# Fitting a minibinder to a HIT domain protein

How do you grip a surface where greasy side chains sit among charges of both signs and stretches of exposed backbone? That is the problem posed by this site on a HIT domain-containing protein from Actinomycetota. A binder has to cover nonpolar groups without leaving the nearby polar ones short of partners.

The target sequence: MATLFTRIITGELPGTFVFQDEHCVAFMTINPISRGHLLVVPRLEVDQWTDLPDDVSQHCFSVSKLIASAQKQALGCTRVALIIAGFEVPHCHIHVIPAESIDDVSFANAAQQVDFNDLASIAQQISIHLN

The starting minibinder, 67 residues long: MKYPHEELIRKLEKRLAQPDVTGENKLMLRTLIQFLKSAIEAGGGELDASNETDAKQLRVIDELLNQ

Predicted structure:
């Protein structure tokens, strides 16, 4: 069975996309630690980031930086944090998290529910800055 | 064929409550439930099997309900 993230990439599960290219996608998390928290995900289904081909991992980092800059412009956040954890989904993903304090990098503070309509609004705000 | 969001949510919530549901499948169930609830709040009512995107989602729902 394909991973949760592969199913989002293929449209089998709903996702709120911010960015797509040949090698990766970015979509909003349904358990945000902060407003605008999203995931950069390689299309290649590899569990741990340490097993990614170097060109894929480097590309995902470059895309994460691009998106973080767009988040700062769209949302006015002071910082953007990057976290790679990967304990729940065996598909490498980079958390890109608008942050005002250390509390914004704690998964204990992640929201339990989201409104997909709010995610769509936030994604549109970020996407405007990704030309 | 059309599948009311409320009926799908009921089935998905019943499945999610079962003790044999694995961690990743829990995340898939939660994703679908939150999406359908948001769609109801926005005035939606159903998934339509003749719609390509809805058909993909209905197939995943069927897989998750029958595991």

The binder meets the site with its second and third helices. Each mutant is made from, and compared with, the best design so far, called the baseline. All structures and binding outcomes here are computer predictions, not measurements.

## Helix 2 and its neighbours

Assuming p.Ala39Gln were built, would it bind better than the starting design? Probably not; the two are predicted to be about even. Position 39, on binder helix 2, makes no lasting contact with the target as either alanine or glutamine, so the added amide seems to have nothing to work with.

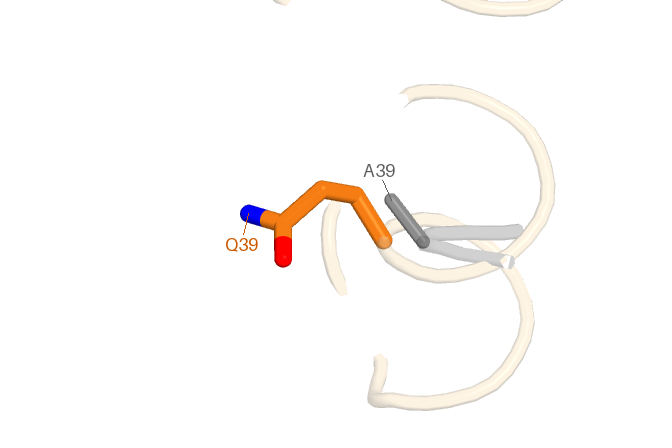
Binder mutation p.Ala39Gln, with the old side chain in gray and the new in orange; target residues, blue in close-ups, are too distant to be drawn here. Only one of the repeated predictions is pictured each time, with dashes for its possible hydrogen bonds; only those that persist from model to model count as bonds in the text.

Suppose you are deciding whether to order p.Asn25His + p.Lys56Glu. Does it bind better or worse than the baseline? Worse; predicted binding drops. Binder position 25 has no stable target contact before or after. Lys56, on helix 3, hydrogen-bonds to the backbone of target Thr10 and rests against Gly11 and Glu12, whereas Glu56 puts a negative charge near Glu12. Binder Glu63 also ends up near that acid, and Ser38 loses its hydrogen bonds to the target. Repulsion is a plausible cause, though neither mutation is tested alone.

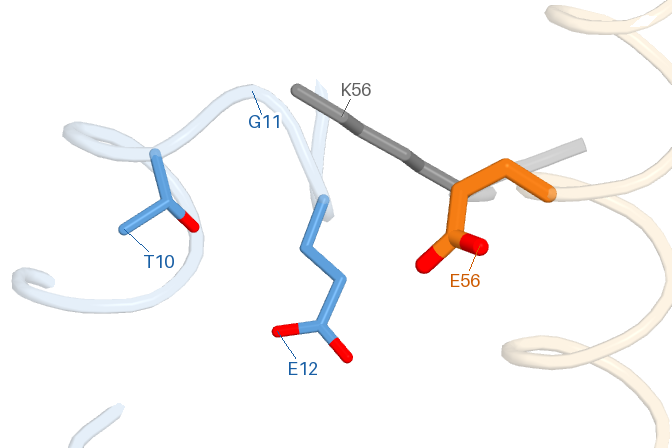
Binder mutation p.Lys56Glu beside target Thr10, Gly11 and Glu12.

Can p.Glu24Tyr out-bind the baseline? No, it is predicted to fall far short. Glu24, early in binder helix 2, lies against target Thr3 and Leu4 and hydrogen-bonds to the Leu4 backbone. Tyrosine keeps that bond but leans on target Val89 and Pro90 instead. Further along, binder Met28 leaves target Leu13, and binder Thr31 trades target Pro14 for Leu4. The bulky ring may be shifting how the whole helix sits.

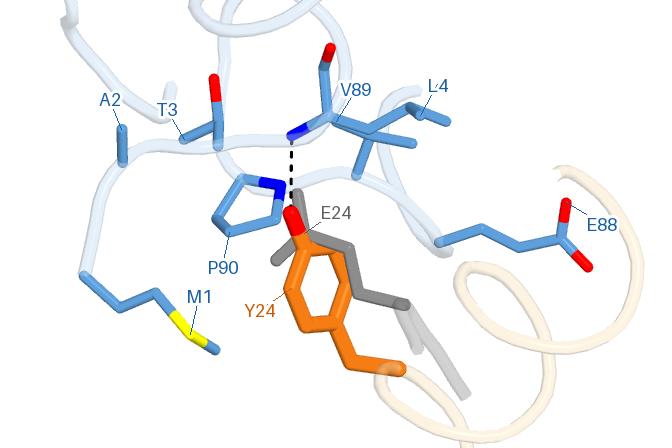
Binder mutation p.Glu24Tyr among target residues including Thr3, Leu4, Val89 and Pro90.

If p.Phe35Leu were made, would it beat the baseline? Probably not; its computed binding is far weaker. Phe35, in the middle of binder helix 2, covers target Pro14 and Phe116. Leucine still reaches both and adds Ile30, but again binder Met28 and Thr31 let go of target Leu13 and Pro14, respectively. Flat aromatic rings pack well against proline and other rings, and a branched aliphatic side chain appears to be a poor substitute here.

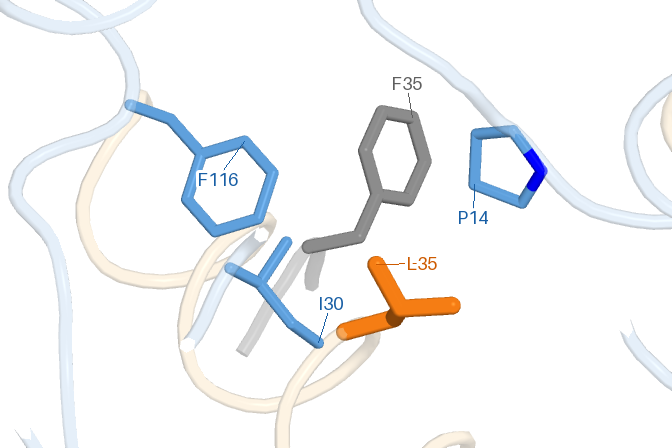
Binder mutation p.Phe35Leu with target Pro14, Ile30 and Phe116.

Would ordering p.Glu41Lys get you a better binder or a worse one? Better; predicted binding improves, and this mutant becomes the baseline. Glu41, late in binder helix 2, sits close to the like charge of target Asp115. Lysine forms a salt bridge with that aspartate. Turning repulsion into attraction probably explains the gain, even though binder Gln34 loses a hydrogen bond to the backbone of target Val114 in this model.

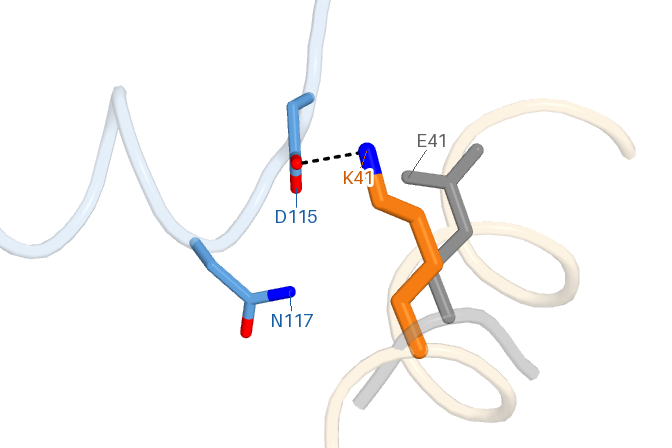
Binder mutation p.Glu41Lys near target Asp115 and Asn117.

Can p.Glu24Arg bind more tightly than this new baseline? No, it is expected to be much weaker. The binder's glutamate hydrogen-bonds to the backbone of target Leu4 and touches Leu4 and Pro90, while arginine reaches only Met1. Far along the helix, binder Ser38 loses its hydrogen bonds to target Asp115 and Phe116. Both tyrosine and arginine add bulk and remove a negative charge at position 24, so either feature could be responsible.

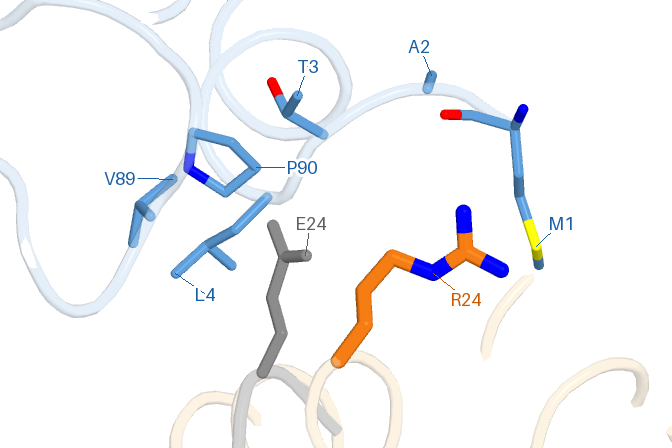
Binder mutation p.Glu24Arg with target Met1 through Leu4, Val89 and Pro90.

Assuming p.Leu27Phe were built, would it outdo the baseline? Probably not; it is predicted to fall short. Leu27, on binder helix 2, nestles against target Leu4. Phenylalanine keeps that contact and also meets target Glu88. A large nonpolar ring may be awkward beside a carboxylate, but the contacts do not clearly explain the loss.

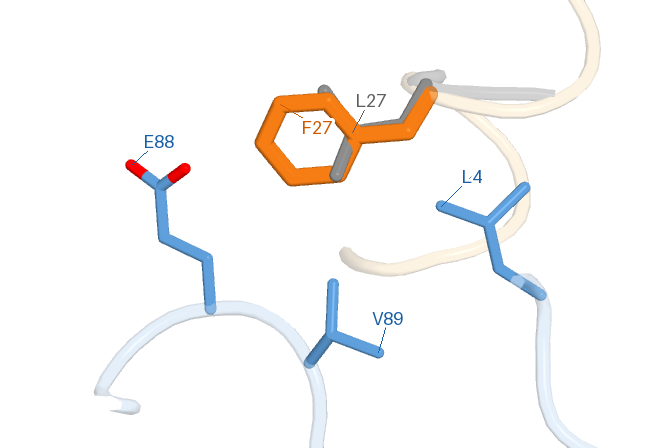
Binder mutation p.Leu27Phe beside target Leu4, Glu88 and Val89.

## Where helices 2 and 3 meet the target's loops

Say you are considering p.Phe35Leu + p.Val60Asp. Is its binding better or worse than the baseline's? Far worse, by prediction. In the baseline, binder Phe35 covers target Pro14 and Phe116, and Val60 on helix 3 lies against target Glu12 and Leu13. The mutant cannot be placed reliably on the target, so its contacts are unknown. An aspartate near Glu12 looks unfavorable, but p.Phe35Leu is already very costly in an earlier background, and the aspartate's share cannot be separated out.

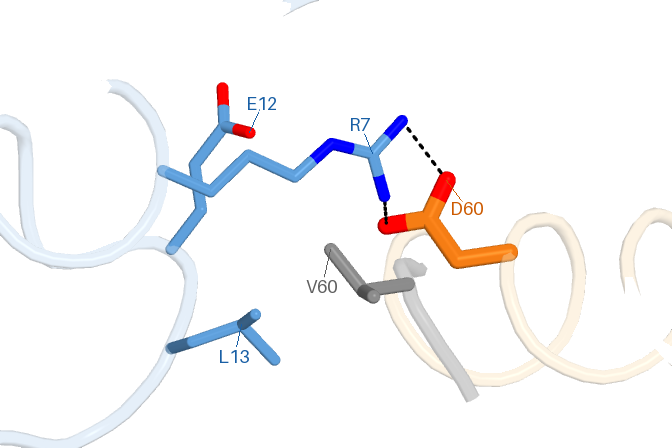
Binder mutation p.Val60Asp with target Arg7, Glu12 and Leu13.

Can p.Gln57His out-bind the baseline? Yes, it is predicted to, and it is carried forward with Lys41. Gln57, on binder helix 3, only grazes the target loop from Gly11 to Pro14. Histidine hydrogen-bonds to the backbone of Glu12 and settles against Leu13 and Pro14, although binder Lys56 loses touch with Glu12. A ring offering both a flat face and polar nitrogens seems well suited to this partly greasy loop.

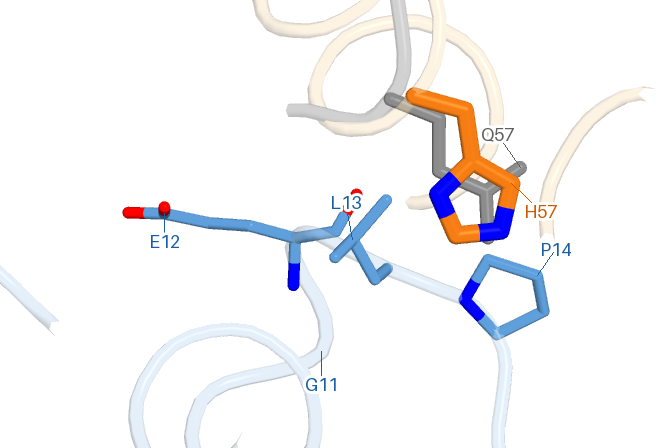
Binder mutation p.Gln57His beside target Gly11, Glu12, Leu13 and Pro14.

Were p.Gln34Ala made, would it surpass the updated baseline? Probably not; they are modelled as roughly equal. Gln34, on binder helix 2, touches target Gln113 and Phe116 and, in this baseline, hydrogen-bonds to the Val114 backbone. Alanine retains only the Phe116 contact. The hydrogen bond may be worth little because water can take its place. With no gain, the baseline keeps glutamine.

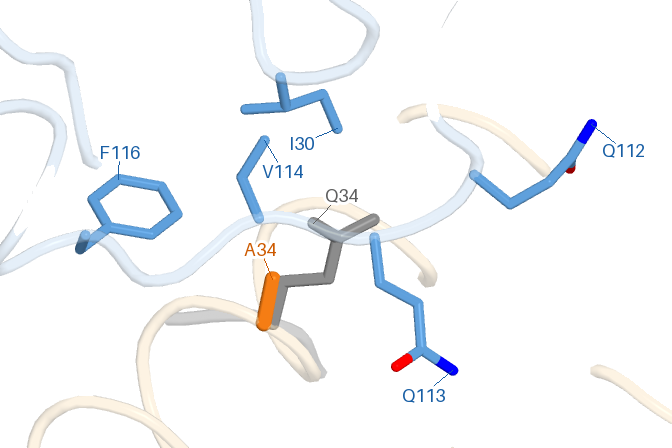
Binder mutation p.Gln34Ala with target residues including Gln113, Val114 and Phe116.

If you ordered p.Phe35Tyr, should you expect stronger or weaker binding? Neither; the prediction is about the same, and the binder keeps Phe35. Tyrosine covers target Pro14 and Phe116 just as phenylalanine does. Set beside the leucine result, this suggests that the aromatic ring is what matters and that an added hydroxyl is simply tolerated.

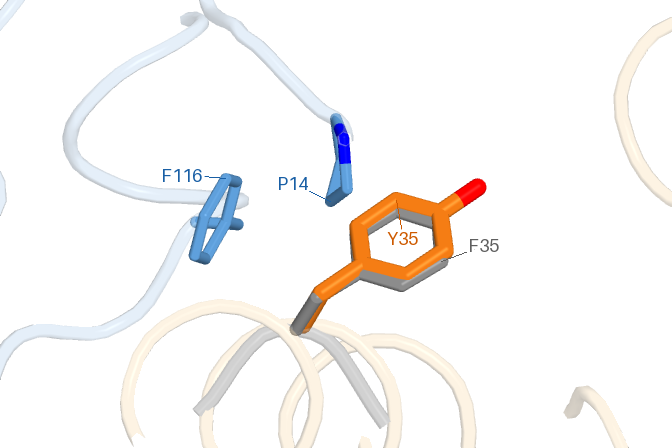
Binder mutation p.Phe35Tyr with target Pro14 and Phe116.

Can p.Thr31Arg + p.Val60Leu bind more tightly than the baseline? Yes, computed binding improves, and both mutations join the baseline. On binder helix 2, Thr31 touches only target Pro14. Arginine stretches across Ile8, Leu13 and Ile30 and hydrogen-bonds to the Pro14 backbone, a reminder that it has a long hydrocarbon stem as well as a charged tip. On helix 3, Leu60 keeps valine's contacts with target Glu12 and Leu13 and adds Arg7, while binder His57 slips off Leu13. Fuller coverage probably helps, but neither mutation can be credited alone.

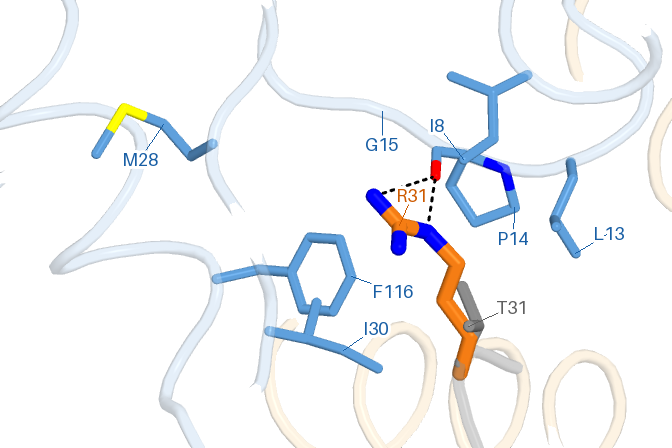
Binder mutation p.Thr31Arg among target residues including Ile8, Leu13, Pro14 and Ile30.

## Around the polar rim

Assuming p.Glu63Leu were built, would it beat that baseline? Probably not; they are predicted to be about even. Glu63, on binder helix 3, forms a salt bridge with target Arg7. Leucine hardly reaches the arginine, and binder Met28 loses its contact with it too. This salt bridge may contribute little overall, since pairing two charges costs each some of its hydration.

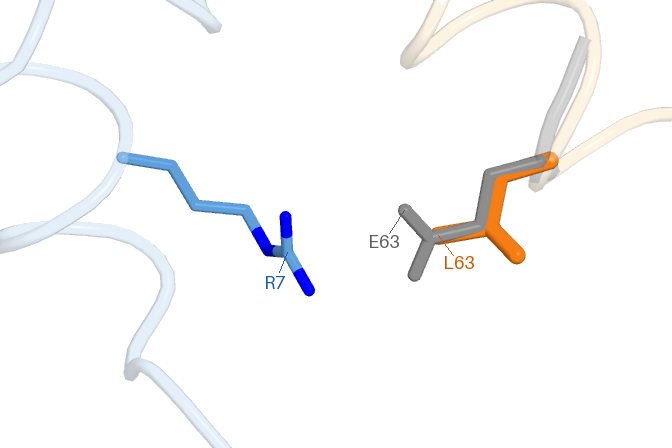
Binder mutation p.Glu63Leu beside target Arg7.

Suppose p.Ala42Gly is up for ordering. Does it bind better or worse? Neither; modelled binding is about the same. Position 42, toward the end of binder helix 2, only brushes target Asn117 with either residue. Glycine generally makes a helix less stable, but removing this methyl group has no evident effect at the interface.

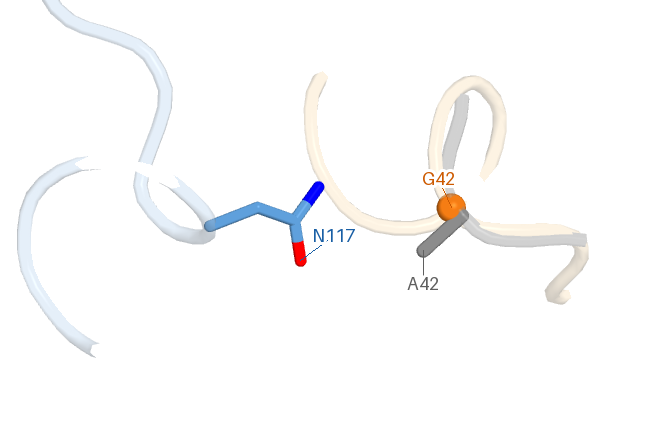
Binder mutation p.Ala42Gly near target Asn117.

Can p.His57Tyr out-bind the baseline? No, the prediction is roughly a tie. Here binder His57 hydrogen-bonds to the backbone of target Gly11 and Glu12 and rests on Pro14. Tyrosine gives up those bonds but lies across Glu12, Leu13 and Pro14, while binder Leu60 loses contact with Glu12. Broader packing may offset the lost hydrogen bonds. Histidine stays.

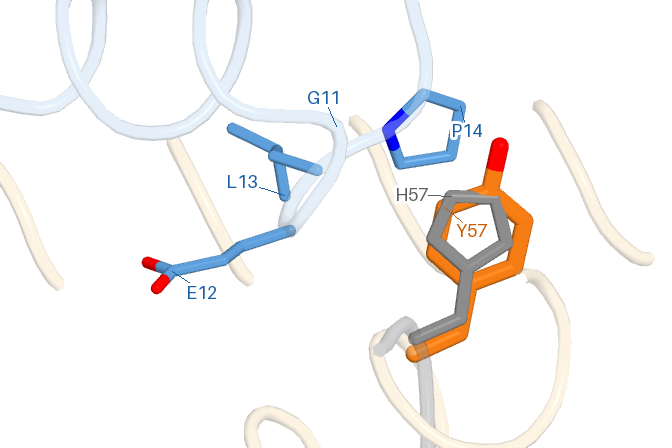
Binder mutation p.His57Tyr beside target Gly11, Glu12, Leu13 and Pro14.

If p.Gln34Ala were built with Arg31 and Leu60 now in the binder, would it beat the baseline? Probably not; predicted binding is again about level. Alanine keeps the contact with target Phe116 and gives up Gln113 and the bond to the Val114 backbone, while binder His57 regains target Leu13. A tie in both backgrounds strengthens the inference that this glutamine is dispensable.

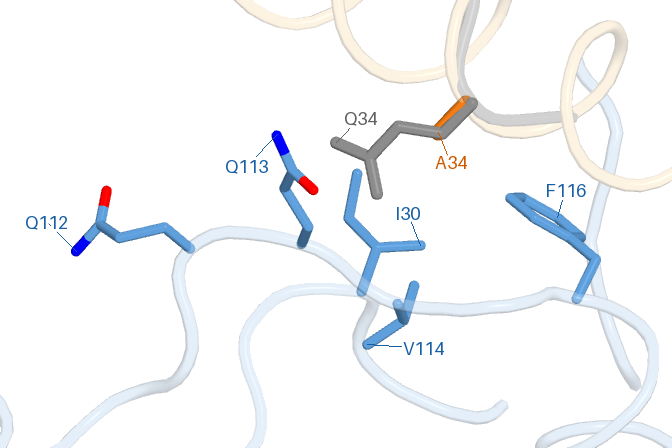
Binder mutation p.Gln34Ala with target Ile30, Gln112, Gln113, Val114 and Phe116.

## The whole interface

The best design overall carries p.Thr31Arg + p.Glu41Lys + p.Gln57His + p.Val60Leu. It is predicted to bind far better than the starting design, and its interface is modelled with confidence.

Its sequence: MKYPHEELIRKLEKRLAQPDVTGENKLMLRRLIQFLKSAIKAGGGELDASNETDAKHLRLIDELLNQ

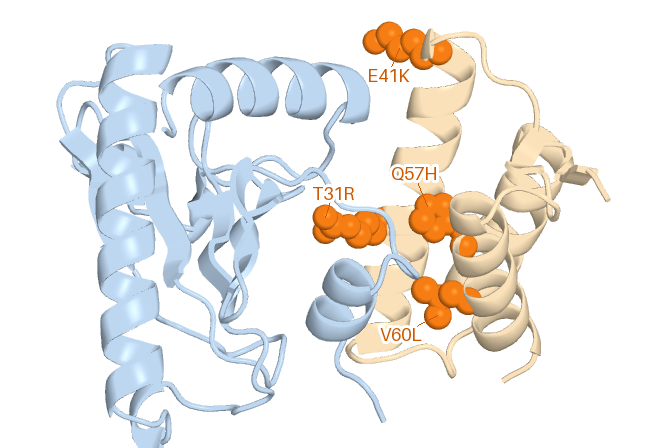
The final complex, with the target in pale blue, the binder in pale orange and the side chains that differ from the start as orange spheres.

So what does this target want? On binder helix 2, the predictions favor an aromatic ring at position 35, either phenylalanine or tyrosine, over target Pro14 and Phe116. Next to target Leu4, they favor keeping binder Glu24 and Leu27. Position 41 does better with a positive charge facing target Asp115. Binder Met28, Leu32 and Ser38 also line the interface, though their preferences are untested.

Around the target loop from Thr10 to Pro14, the predictions favor side chains that pack closely or hydrogen-bond to the backbone. That means histidine or tyrosine at binder position 57, Arg31 together with Leu60, and probably Lys56. Binder positions 34, 39, 42 and 63 tolerate the replacements tried, so not every modelled hydrogen bond or salt bridge needs preserving.

The predictions argue against tyrosine or arginine at binder position 24, phenylalanine at 27 and leucine at 35. They also disfavor an acidic side chain facing target Asp115 and, less certainly, one facing target Glu12.